The starting design was a 119-residue nanobody (VHH) directed at a RadC-like JAB domain-containing protein from Sphingobacterium.

Target sequence: MKNVANNLAQNKKQMAFANELALTYKKTEILADHQYHCINSSKKVAGLLRNIWDLDDLEIRESFYLLCFSSQLNLLGFQIVAKGGLDAVVVDLRILFSTALLCKSCSIVVAHNHPSGTLKPSGADRELTTKICEAGNLFDIRLNDHIILTADSYFSFRDEGLL

Starting nanobody: EVQLVESGGGLVQPGGSLTLSCAASGFPRRFNYMAWYRQAPGKKRELVAGIFANGNTEYMDSVKGRFTISRDNAKNSVYLQMNSLRAEDTAVYYCAAISYRRGNAHEYWGQGTLVTVSS

Backbone model:
Amino acid sequence: MKNVANNLAQNKKQMAFANELALTYKKTEILADHQYHCINSSKKVAGLLRNIWDLDDLEIRESFYLLCFSSQLNLLGFQIVAKGGLDAVVVDLRILFSTALLCKSCSIVVAHNHPSGTLKPSGADRELTTKICEAGNLFDIRLNDHIILTADSYFSFRDEGLL
Amino acid sequence: EVQLVESGGGLVQPGGSLTLSCAASGFPRRFNYMAWYRQAPGKKRELVAGIFANGNTEYMDSVKGRFTISRDNAKNSVYLQMNSLRAEDTAVYYCAAISYRRGNAHEYWGQGTLVTVSS
């Protein structure tokens, strides 16, 4: 009897109005003091990525990051889009572009790490980059770069002519 | 559990120098960023100096050239060398740090150490 009454009360609450969906940024006092402006080179992007990456994971497991930028190349925010195993990650483009669109990105950068230290993109990395670039073009969201981050260095698809 | 503990505050005359220290204790984490903030009575807490894991530094304008932040990653410690102290530098100084854990920012604060600059 009590469970039936609780379910009815919950249903009435949900029927009163439509749910509103919202995207918000996680902020702290320290984070509010820091803004990333004019991120217009692979070196600046790699530096930003090192400042926000989980440093304990960088040499252990792959993660895939999305950075969202304004038309002035100011960082709007970032998100980890996928977390994989020790040497692979699966990226869902629907998740990536839902975030990019909701942030009203003019351009994006994507990044992943190679815990092994290898600075060479795989065939899968190249295919994914092409798909992201093509999907972005449909939405007028430019893919500015794909960064592969390692403990000591980085690889830039744009610097190496692969974008 | 991570705790930040400041030391080195005290009374100093104008023009003098002081070194603040902050050590992290508990299960050590690699911090992406460590910083010194200060708060004078009746004022908002403000960033004084910050240092990233790669050694890059930043300073508020009024302390540039007088204060130097440094860190020791092996000890998980951050230091603030304060030279040419002025009365307006009087404040409680707080150690602060950020660690990213799988996309989540974890923010840490010390209890503060008082610096008084007076004749």

All structures and binding effects described here were computed, not observed. Residues are numbered sequentially along each chain, without an antibody numbering scheme.

The nanobody lay across a target loop around Ile30 and a partly helical stretch around Asn51. Binder Tyr33, Tyr37, Ala96, Ile98, Glu107 and Trp109 gathered around target Ile30. In CDR1, Asn32 hydrogen-bonded to the target backbone at Asn51 and Trp53, and Arg30 formed a salt bridge with target Asp56. Phe52 of CDR2 rested on target Asn51, and Tyr100 of CDR3 on target Ile52 and Phe78. Each trial modified the best design so far, called the parent.

## Trial 1: Tyr33Asn

Relative to the parent, Tyr33Asn made the predicted interaction weaker. The CDR1 tyrosine had lain against target Ile30 and His34 and hydrogen-bonded to the histidine. The variant had no reliable pose, so the cause remained uncertain, and it was dropped.

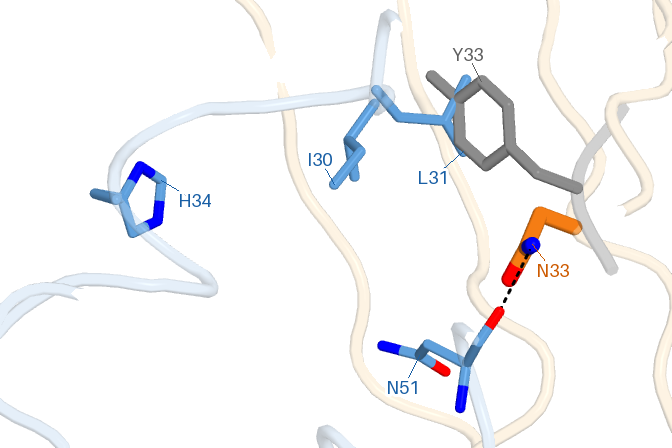
Tyr33Asn near target Ile30, Leu31, His34 and Asn51, with the old side chain gray, the new one orange and target residues blue. Here and below, any dashes link polar atoms that lie close in one sampled model; a bond that most other predictions lack is treated as absent in the text.

## Trial 2: Asn54Asp

Asn54Asp was predicted to leave binding neither tighter nor looser. In CDR2, the asparagine had lacked a steady partner, whereas aspartate touched target Gly47 and hydrogen-bonded to target Asn51. Binder Glu58 lost its bond to target His34, perhaps offsetting the new contacts. The parent stayed.

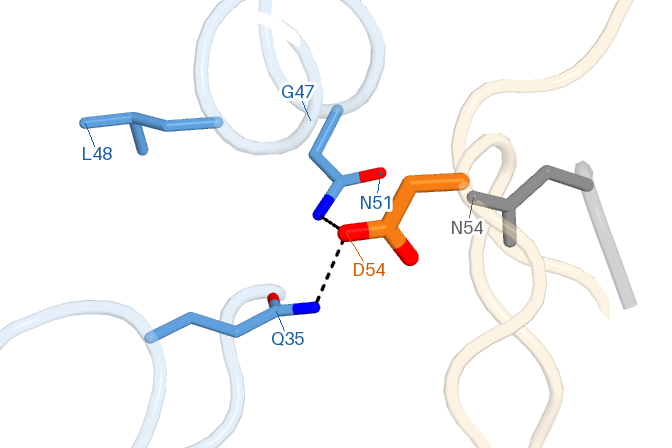
Asn54Asp beside target Gln35, Gly47, Leu48 and Asn51.

## Trial 3: Arg102Ser + Glu107Arg

The computed outcome of Arg102Ser + Glu107Arg was a gain in binding, and both CDR3 substitutions were carried forward. Binder Arg102 had made a backbone hydrogen bond to target Asp54, but sat near the positive target residues Arg61 and Lys83. Serine only grazed that aspartate and plausibly relieved the repulsion. Binder Arg107 exchanged glutamate's hydrogen bonds along target Thr28 to Ile30 for a salt bridge with target Glu29. This trial could not separate the two effects.

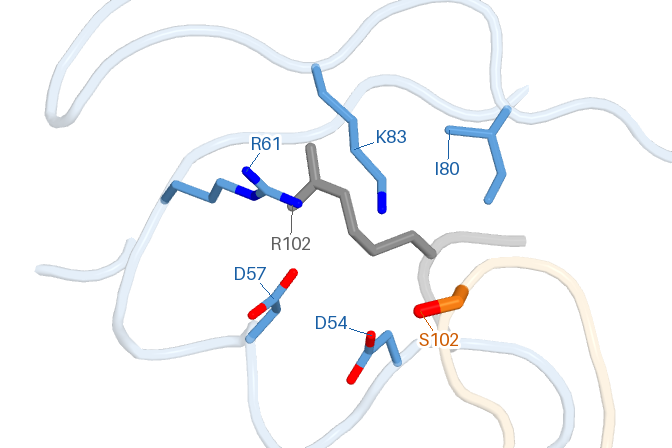
Arg102Ser among target Asp54, Arg61 and Lys83.

## Trial 4: Ser99Tyr

With Ser99Tyr, predicted binding worsened, and the parent was kept. The CDR3 serine had brushed target Asp56, while tyrosine found no lasting partner. Binder Arg30 lost its packing against target Asp56, and binder Ala53 its contacts with target Arg50 and Asn51, suggesting that the bulky ring disturbed the other loops.

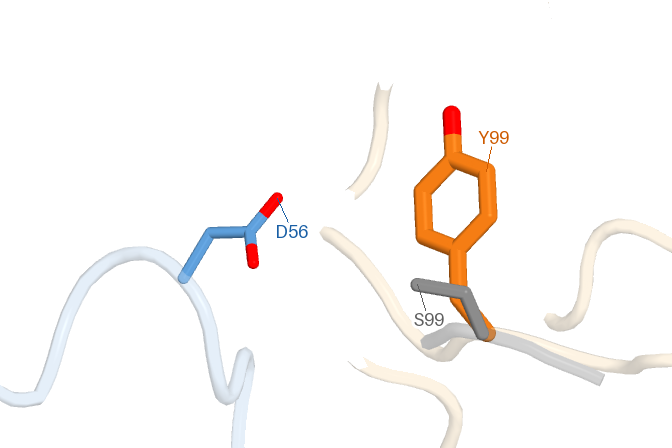
Ser99Tyr near target Asp56.

## Trial 5: Arg101Lys + Gly103Asp

In simulations, the Arg101Lys + Gly103Asp variant was predicted to bind about as favorably as the parent, and it was not kept. Binder Lys101 formed salt bridges with target Asp54 and Asp56, where arginine had made only glancing contact. Binder position 103 retained its backbone bond to target Lys26. The new ion pairs may have barely repaid the cost of shedding water.

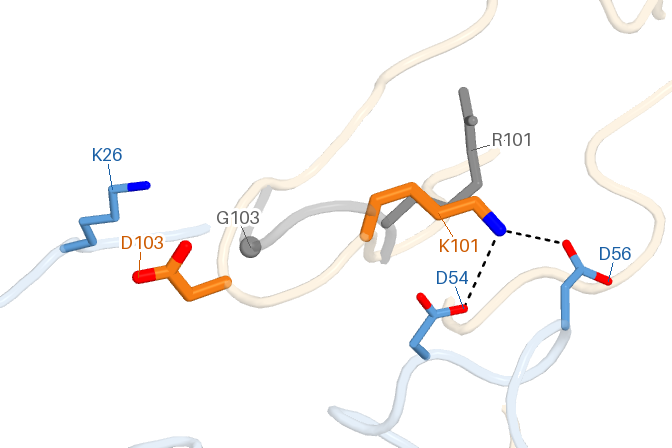
Arg101Lys + Gly103Asp with target Lys26, Asp54 and Asp56.

## Trial 6: Asn32Gly + Phe52Tyr

Asn32Gly + Phe52Tyr made the modelled interaction far weaker and was discarded. Binder Asn32 had hydrogen-bonded to the target backbone at Arg50, Asn51 and Trp53, while binder Phe52 lay against target Ile30, Gln35 and Asn51. No dependable pose emerged. Removing the amide, adding a hydroxyl to the ring, or both could have been responsible.

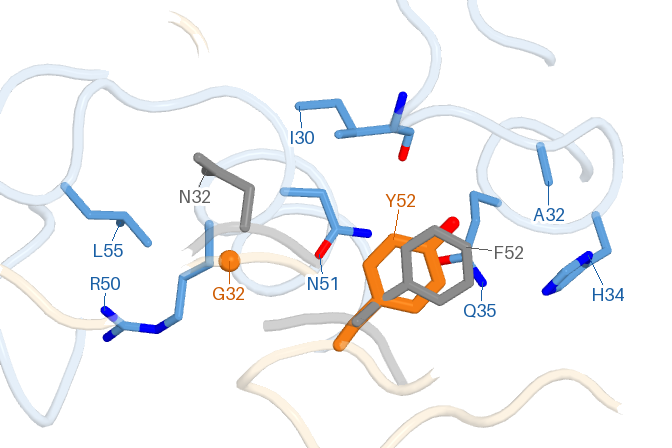
Asn32Gly + Phe52Tyr laid onto the parent's pose, near target Ile30, Gln35, Arg50 and Asn51.

## Trial 7: Asn54Asp + Thr57Ile

Asn54Asp + Thr57Ile was predicted to give a tighter binder, which became the parent. Binder Asp54 preserved the asparagine's contacts with target Gln35, Gly47 and Asn51 and added a side-chain hydrogen bond to Asn51. Binder Thr57 had skimmed target His34, and isoleucine made no steady contact. Since Asn54Asp alone had been neutral in an earlier parent, the gain could reflect Ile57, the changed background or the combination.

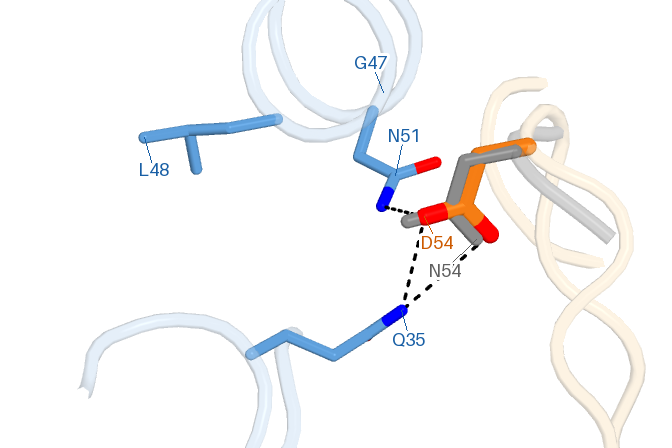
Asn54Asp with target Gln35, Gly47, Leu48 and Asn51.

## Trial 8: Asn32Asp

The outcome of Asn32Asp was a large loss of predicted binding, so asparagine stayed. The variant could not be placed reliably. Aspartate has nearly the same shape as asparagine but cannot donate side-chain hydrogen bonds. It probably presented a negative charge to the target backbone carbonyls around Arg50, Asn51 and Trp53, where the amide had bonded.

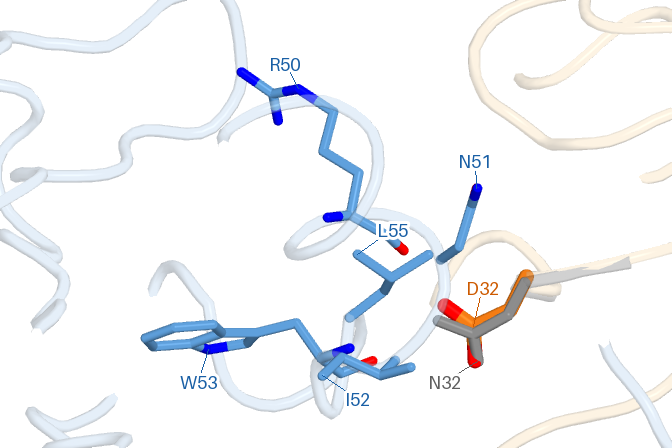
Asn32Asp laid onto the parent's pose, beside target Arg50, Asn51, Trp53 and Leu55.

## Trial 9: Arg30Trp + Ser99Tyr

With Arg30Trp + Ser99Tyr, computed binding worsened sharply, and neither substitution was retained. Binder Arg30 had rested on target Leu55 and Asp56, and binder Ser99 had just reached that aspartate. The variant gave no trustworthy pose. Ser99Tyr had already been unfavorable alone, and replacing a positive residue beside an acidic patch may have compounded the damage.

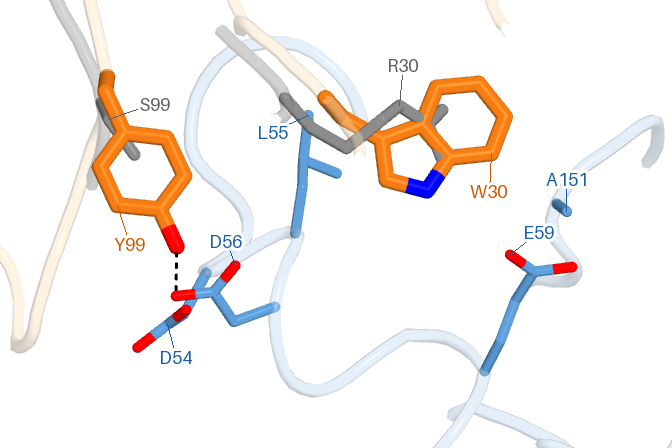
Arg30Trp + Ser99Tyr near target Asp54, Leu55, Asp56 and Glu59.

## Trial 10: Arg107Glu

In simulations, the Arg107Glu variant was predicted to bind more favorably, and it became the parent. Binder Arg107 had by now no steady target contact. The restored glutamate lay along target Thr28 to Ile30 and hydrogen-bonded to the backbone of Glu29 and Ile30, which apparently outweighed the like charge of target Glu29. Binder Glu58 also regained its bond to target His34. In hindsight, Arg102Ser probably supplied the gain in trial 3.

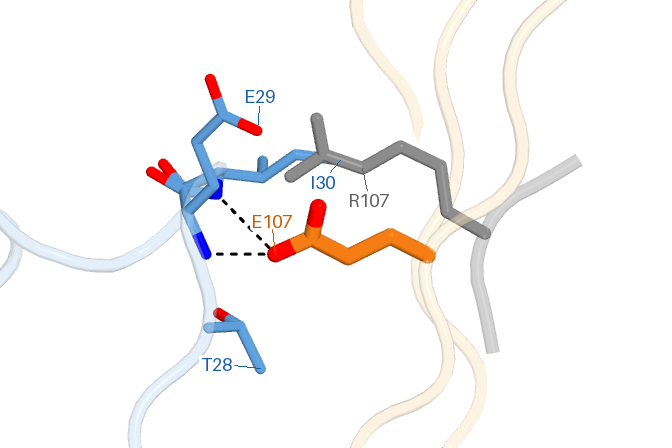
Arg107Glu against target Thr28, Glu29 and Ile30.

## Trial 11: Tyr100Trp + Gly103Phe

Relative to the parent, Tyr100Trp + Gly103Phe made the predicted interaction much weaker, and the pair was dropped. Binder Trp100 kept the tyrosine's contacts with target Ile52 and Phe78 and added Leu31. Binder Phe103 reached target Gln79 and Ile95, where glycine had grazed Phe78 and Ile80. However, the pose shifted, and binder Asn32 lost its bonds to target Arg50 and Asn51 while gaining one to Ile52. The added bulk may have levered the nanobody out of place.

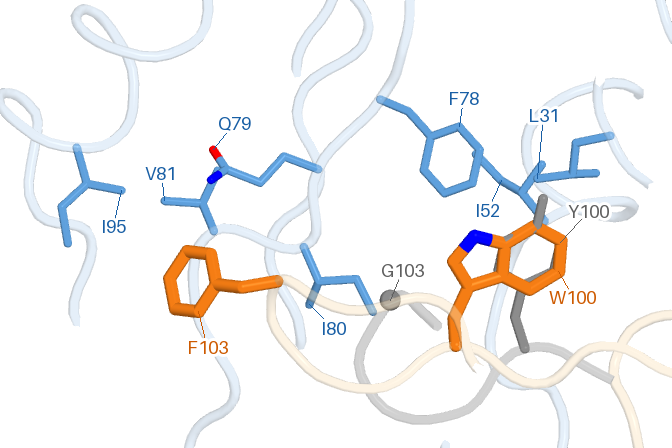
Tyr100Trp + Gly103Phe among target Leu31, Ile52, Phe78, Gln79 and Ile95.

## Trial 12: Tyr33Ala

Tyr33Ala was predicted to tighten binding and was carried forward. The tyrosine had pressed against target Ile30 and Leu31. Alanine scarcely reached Leu31, but binder framework residue Leu47 now packed against it. Given the loss with asparagine in an earlier parent, removing the ring was perhaps useful only when the replacement was nonpolar, as suits this hydrophobic patch.

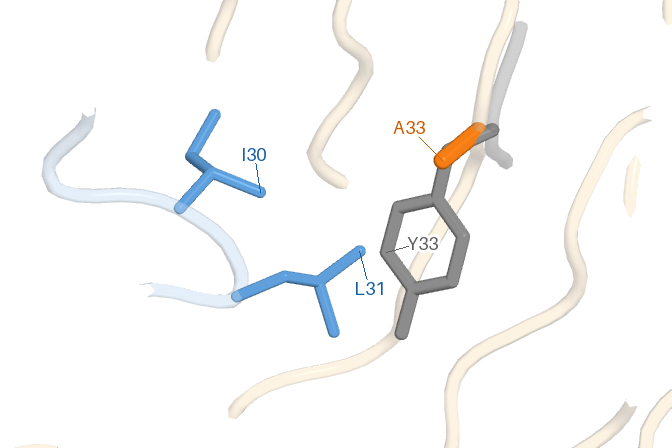
Tyr33Ala beside target Ile30 and Leu31.

## Trial 13: Phe52Leu

The modelled outcome of Phe52Leu was no real change in binding, and phenylalanine stayed. Leucine maintained the packing against target His34 and Asn51 but lost target Leu31. This CDR2 position therefore seemed not to require an aromatic ring.

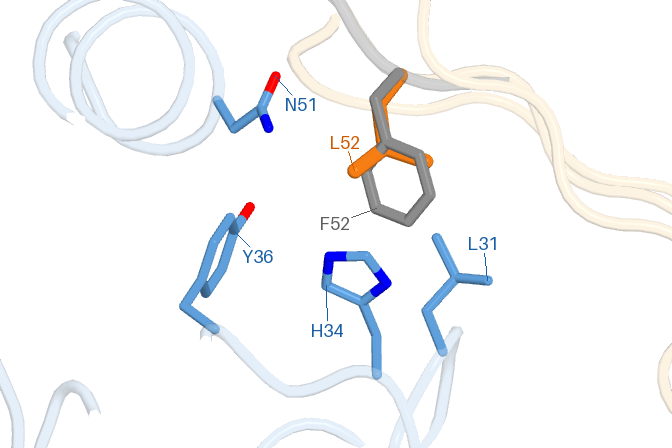
Phe52Leu with target Leu31, His34, Tyr36 and Asn51.

## Trial 14: Asn32Ser

With Asn32Ser, predicted binding worsened, and the parent stood. Serine still bonded to the backbone of target Asn51, but lost the bonds to target Arg50 and Trp53 and the contact with Leu55. The shorter side chain apparently could not span the site as the amide had.

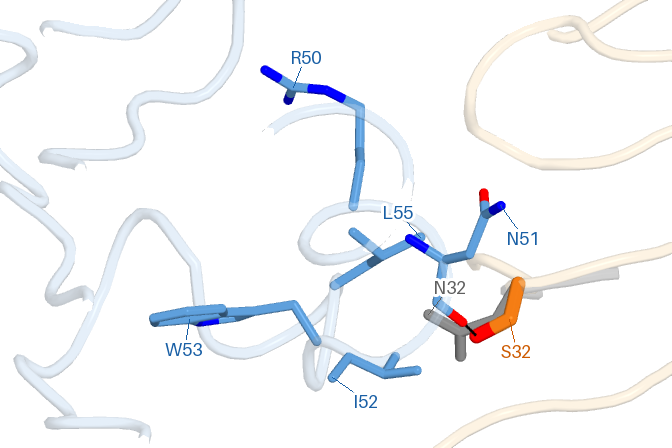
Asn32Ser near target Arg50, Asn51, Trp53 and Leu55.

## Trial 15: Asn32His + Tyr100Ile

In simulations, the Asn32His + Tyr100Ile variant was predicted to bind far less favorably, and it was set aside. Binder His32 kept the bond to the target backbone at Trp53, but not those at Arg50 and Asn51. Binder Ile100 still touched target Ile52 but left Phe78, contacting target Asp54 and Leu55 instead. Either loss could have contributed.

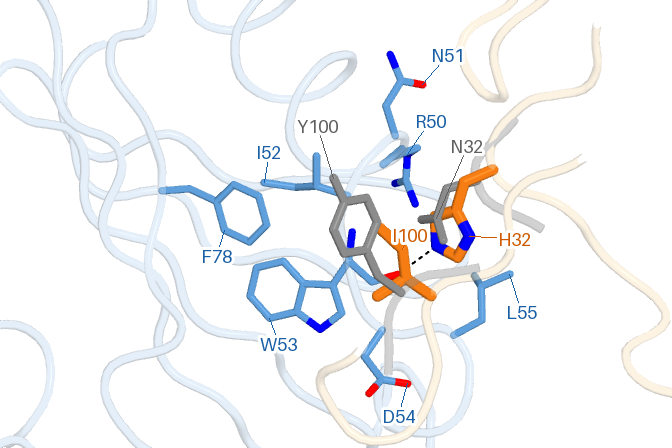
Asn32His + Tyr100Ile with target Arg50 to Leu55 and Phe78.

## Trial 16: Ala96Met

Ala96Met made the computed interaction weaker, so alanine was retained. Both side chains touched target Ile30, but with methionine, binder Tyr37 lost its bond to the backbone of target Leu31 and binder Glu107 its packing against target Thr28. The longer side chain probably crowded the pocket around Ile30.

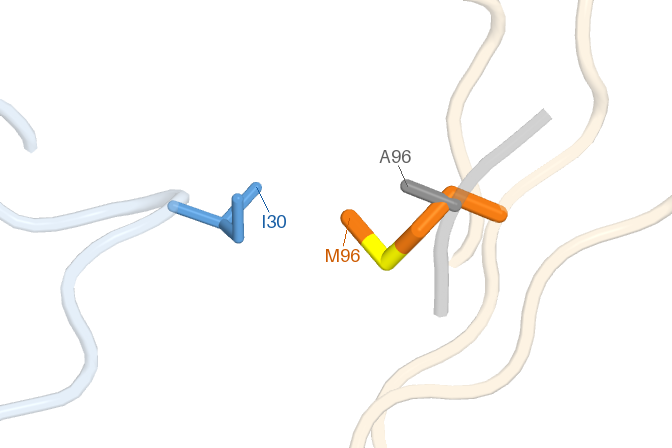
Ala96Met against target Ile30.

## Trial 17: Arg29Ser + Asn32Ser

Arg29Ser + Asn32Ser was predicted to give a looser binder and was not adopted. Binder Ser29 kept the backbone bond to target Asp56 and added another through its hydroxyl. Binder Ser32 again lost hold of target Arg50, Trp53 and Leu55. The resemblance to trial 14 suggested that Asn32Ser caused the loss and Arg29Ser did not rescue it.

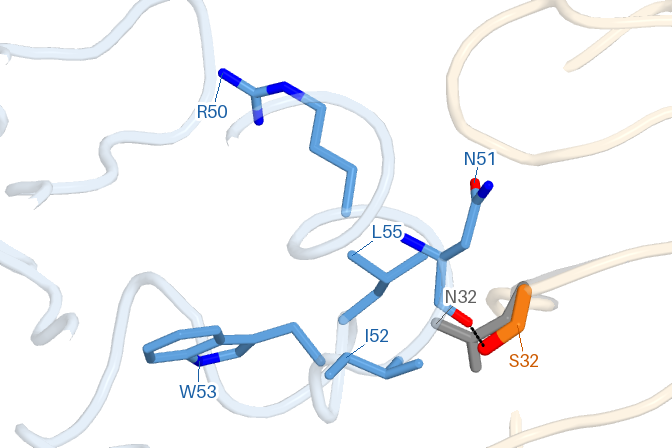
Asn32Ser beside target Arg50, Asn51, Ile52, Trp53 and Leu55.

## Trial 18: Ile98Leu

The outcome of Ile98Leu was essentially unchanged predicted binding, and the parent remained. The CDR3 side chain moved its contact from target Ile30 to Thr28, apparently an even exchange.

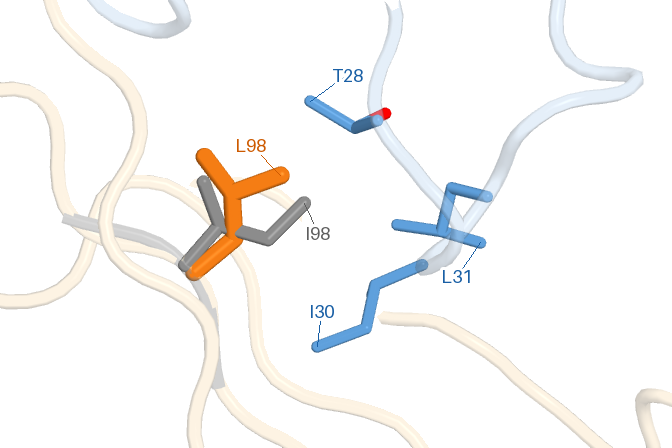
Ile98Leu near target Thr28, Ile30 and Leu31.

## The final design and what the target favored

The best design came from trial 12 and ranked far above the start in predicted binding. It carried Tyr33Ala + Asn54Asp + Thr57Ile + Arg102Ser, with position 107 returned to glutamate.

Final nanobody: EVQLVESGGGLVQPGGSLTLSCAASGFPRRFNAMAWYRQAPGKKRELVAGIFADGNIEYMDSVKGRFTISRDNAKNSVYLQMNSLRAEDTAVYYCAAISYRSGNAHEYWGQGTLVTVSS

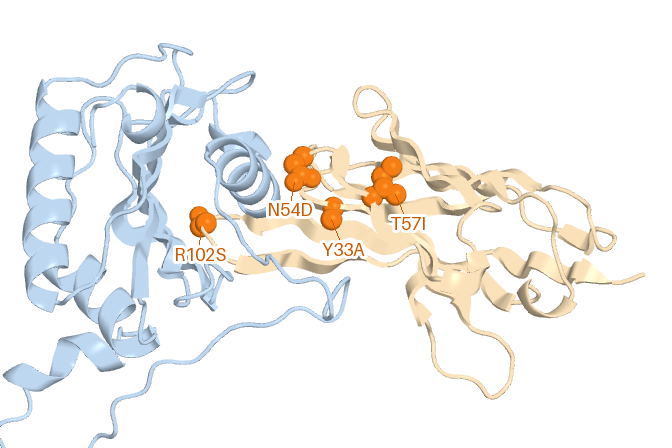
The final complex, with the target pale blue, the binder pale orange and side chains that differ from the start as orange spheres.

The predictions favored side chains that hydrogen-bonded to the target's backbone. Binder Asn32 was the clearest case, engaging target Arg50, Asn51 and Trp53, and every variant that replaced it fared worse. Binder Glu107 played a similar part at target Glu29 and Ile30.

Around target Ile30 and Leu31, the models favored a close nonpolar fit, with alanine at binder positions 33 and 96 and isoleucine or leucine at 98, alongside framework Tyr37, Leu47 and Trp109. Binder position 52 accepted phenylalanine or leucine. The best design also held Tyr100 against target Ile52 and Phe78, Arg30 against target Leu55 and Asp56, its own Asp54 against target Asn51, and a small, neutral Ser102 near target Lys83.

The predictions argued against bulk at binder positions 96 and 99 and, less certainly because the substitutions came in pairs, against larger rings at 30, 100 and 103 or positive charge at 102. They gave little reward for extra salt bridges, and favored preserving the backbone hydrogen bonds over adding contacts elsewhere.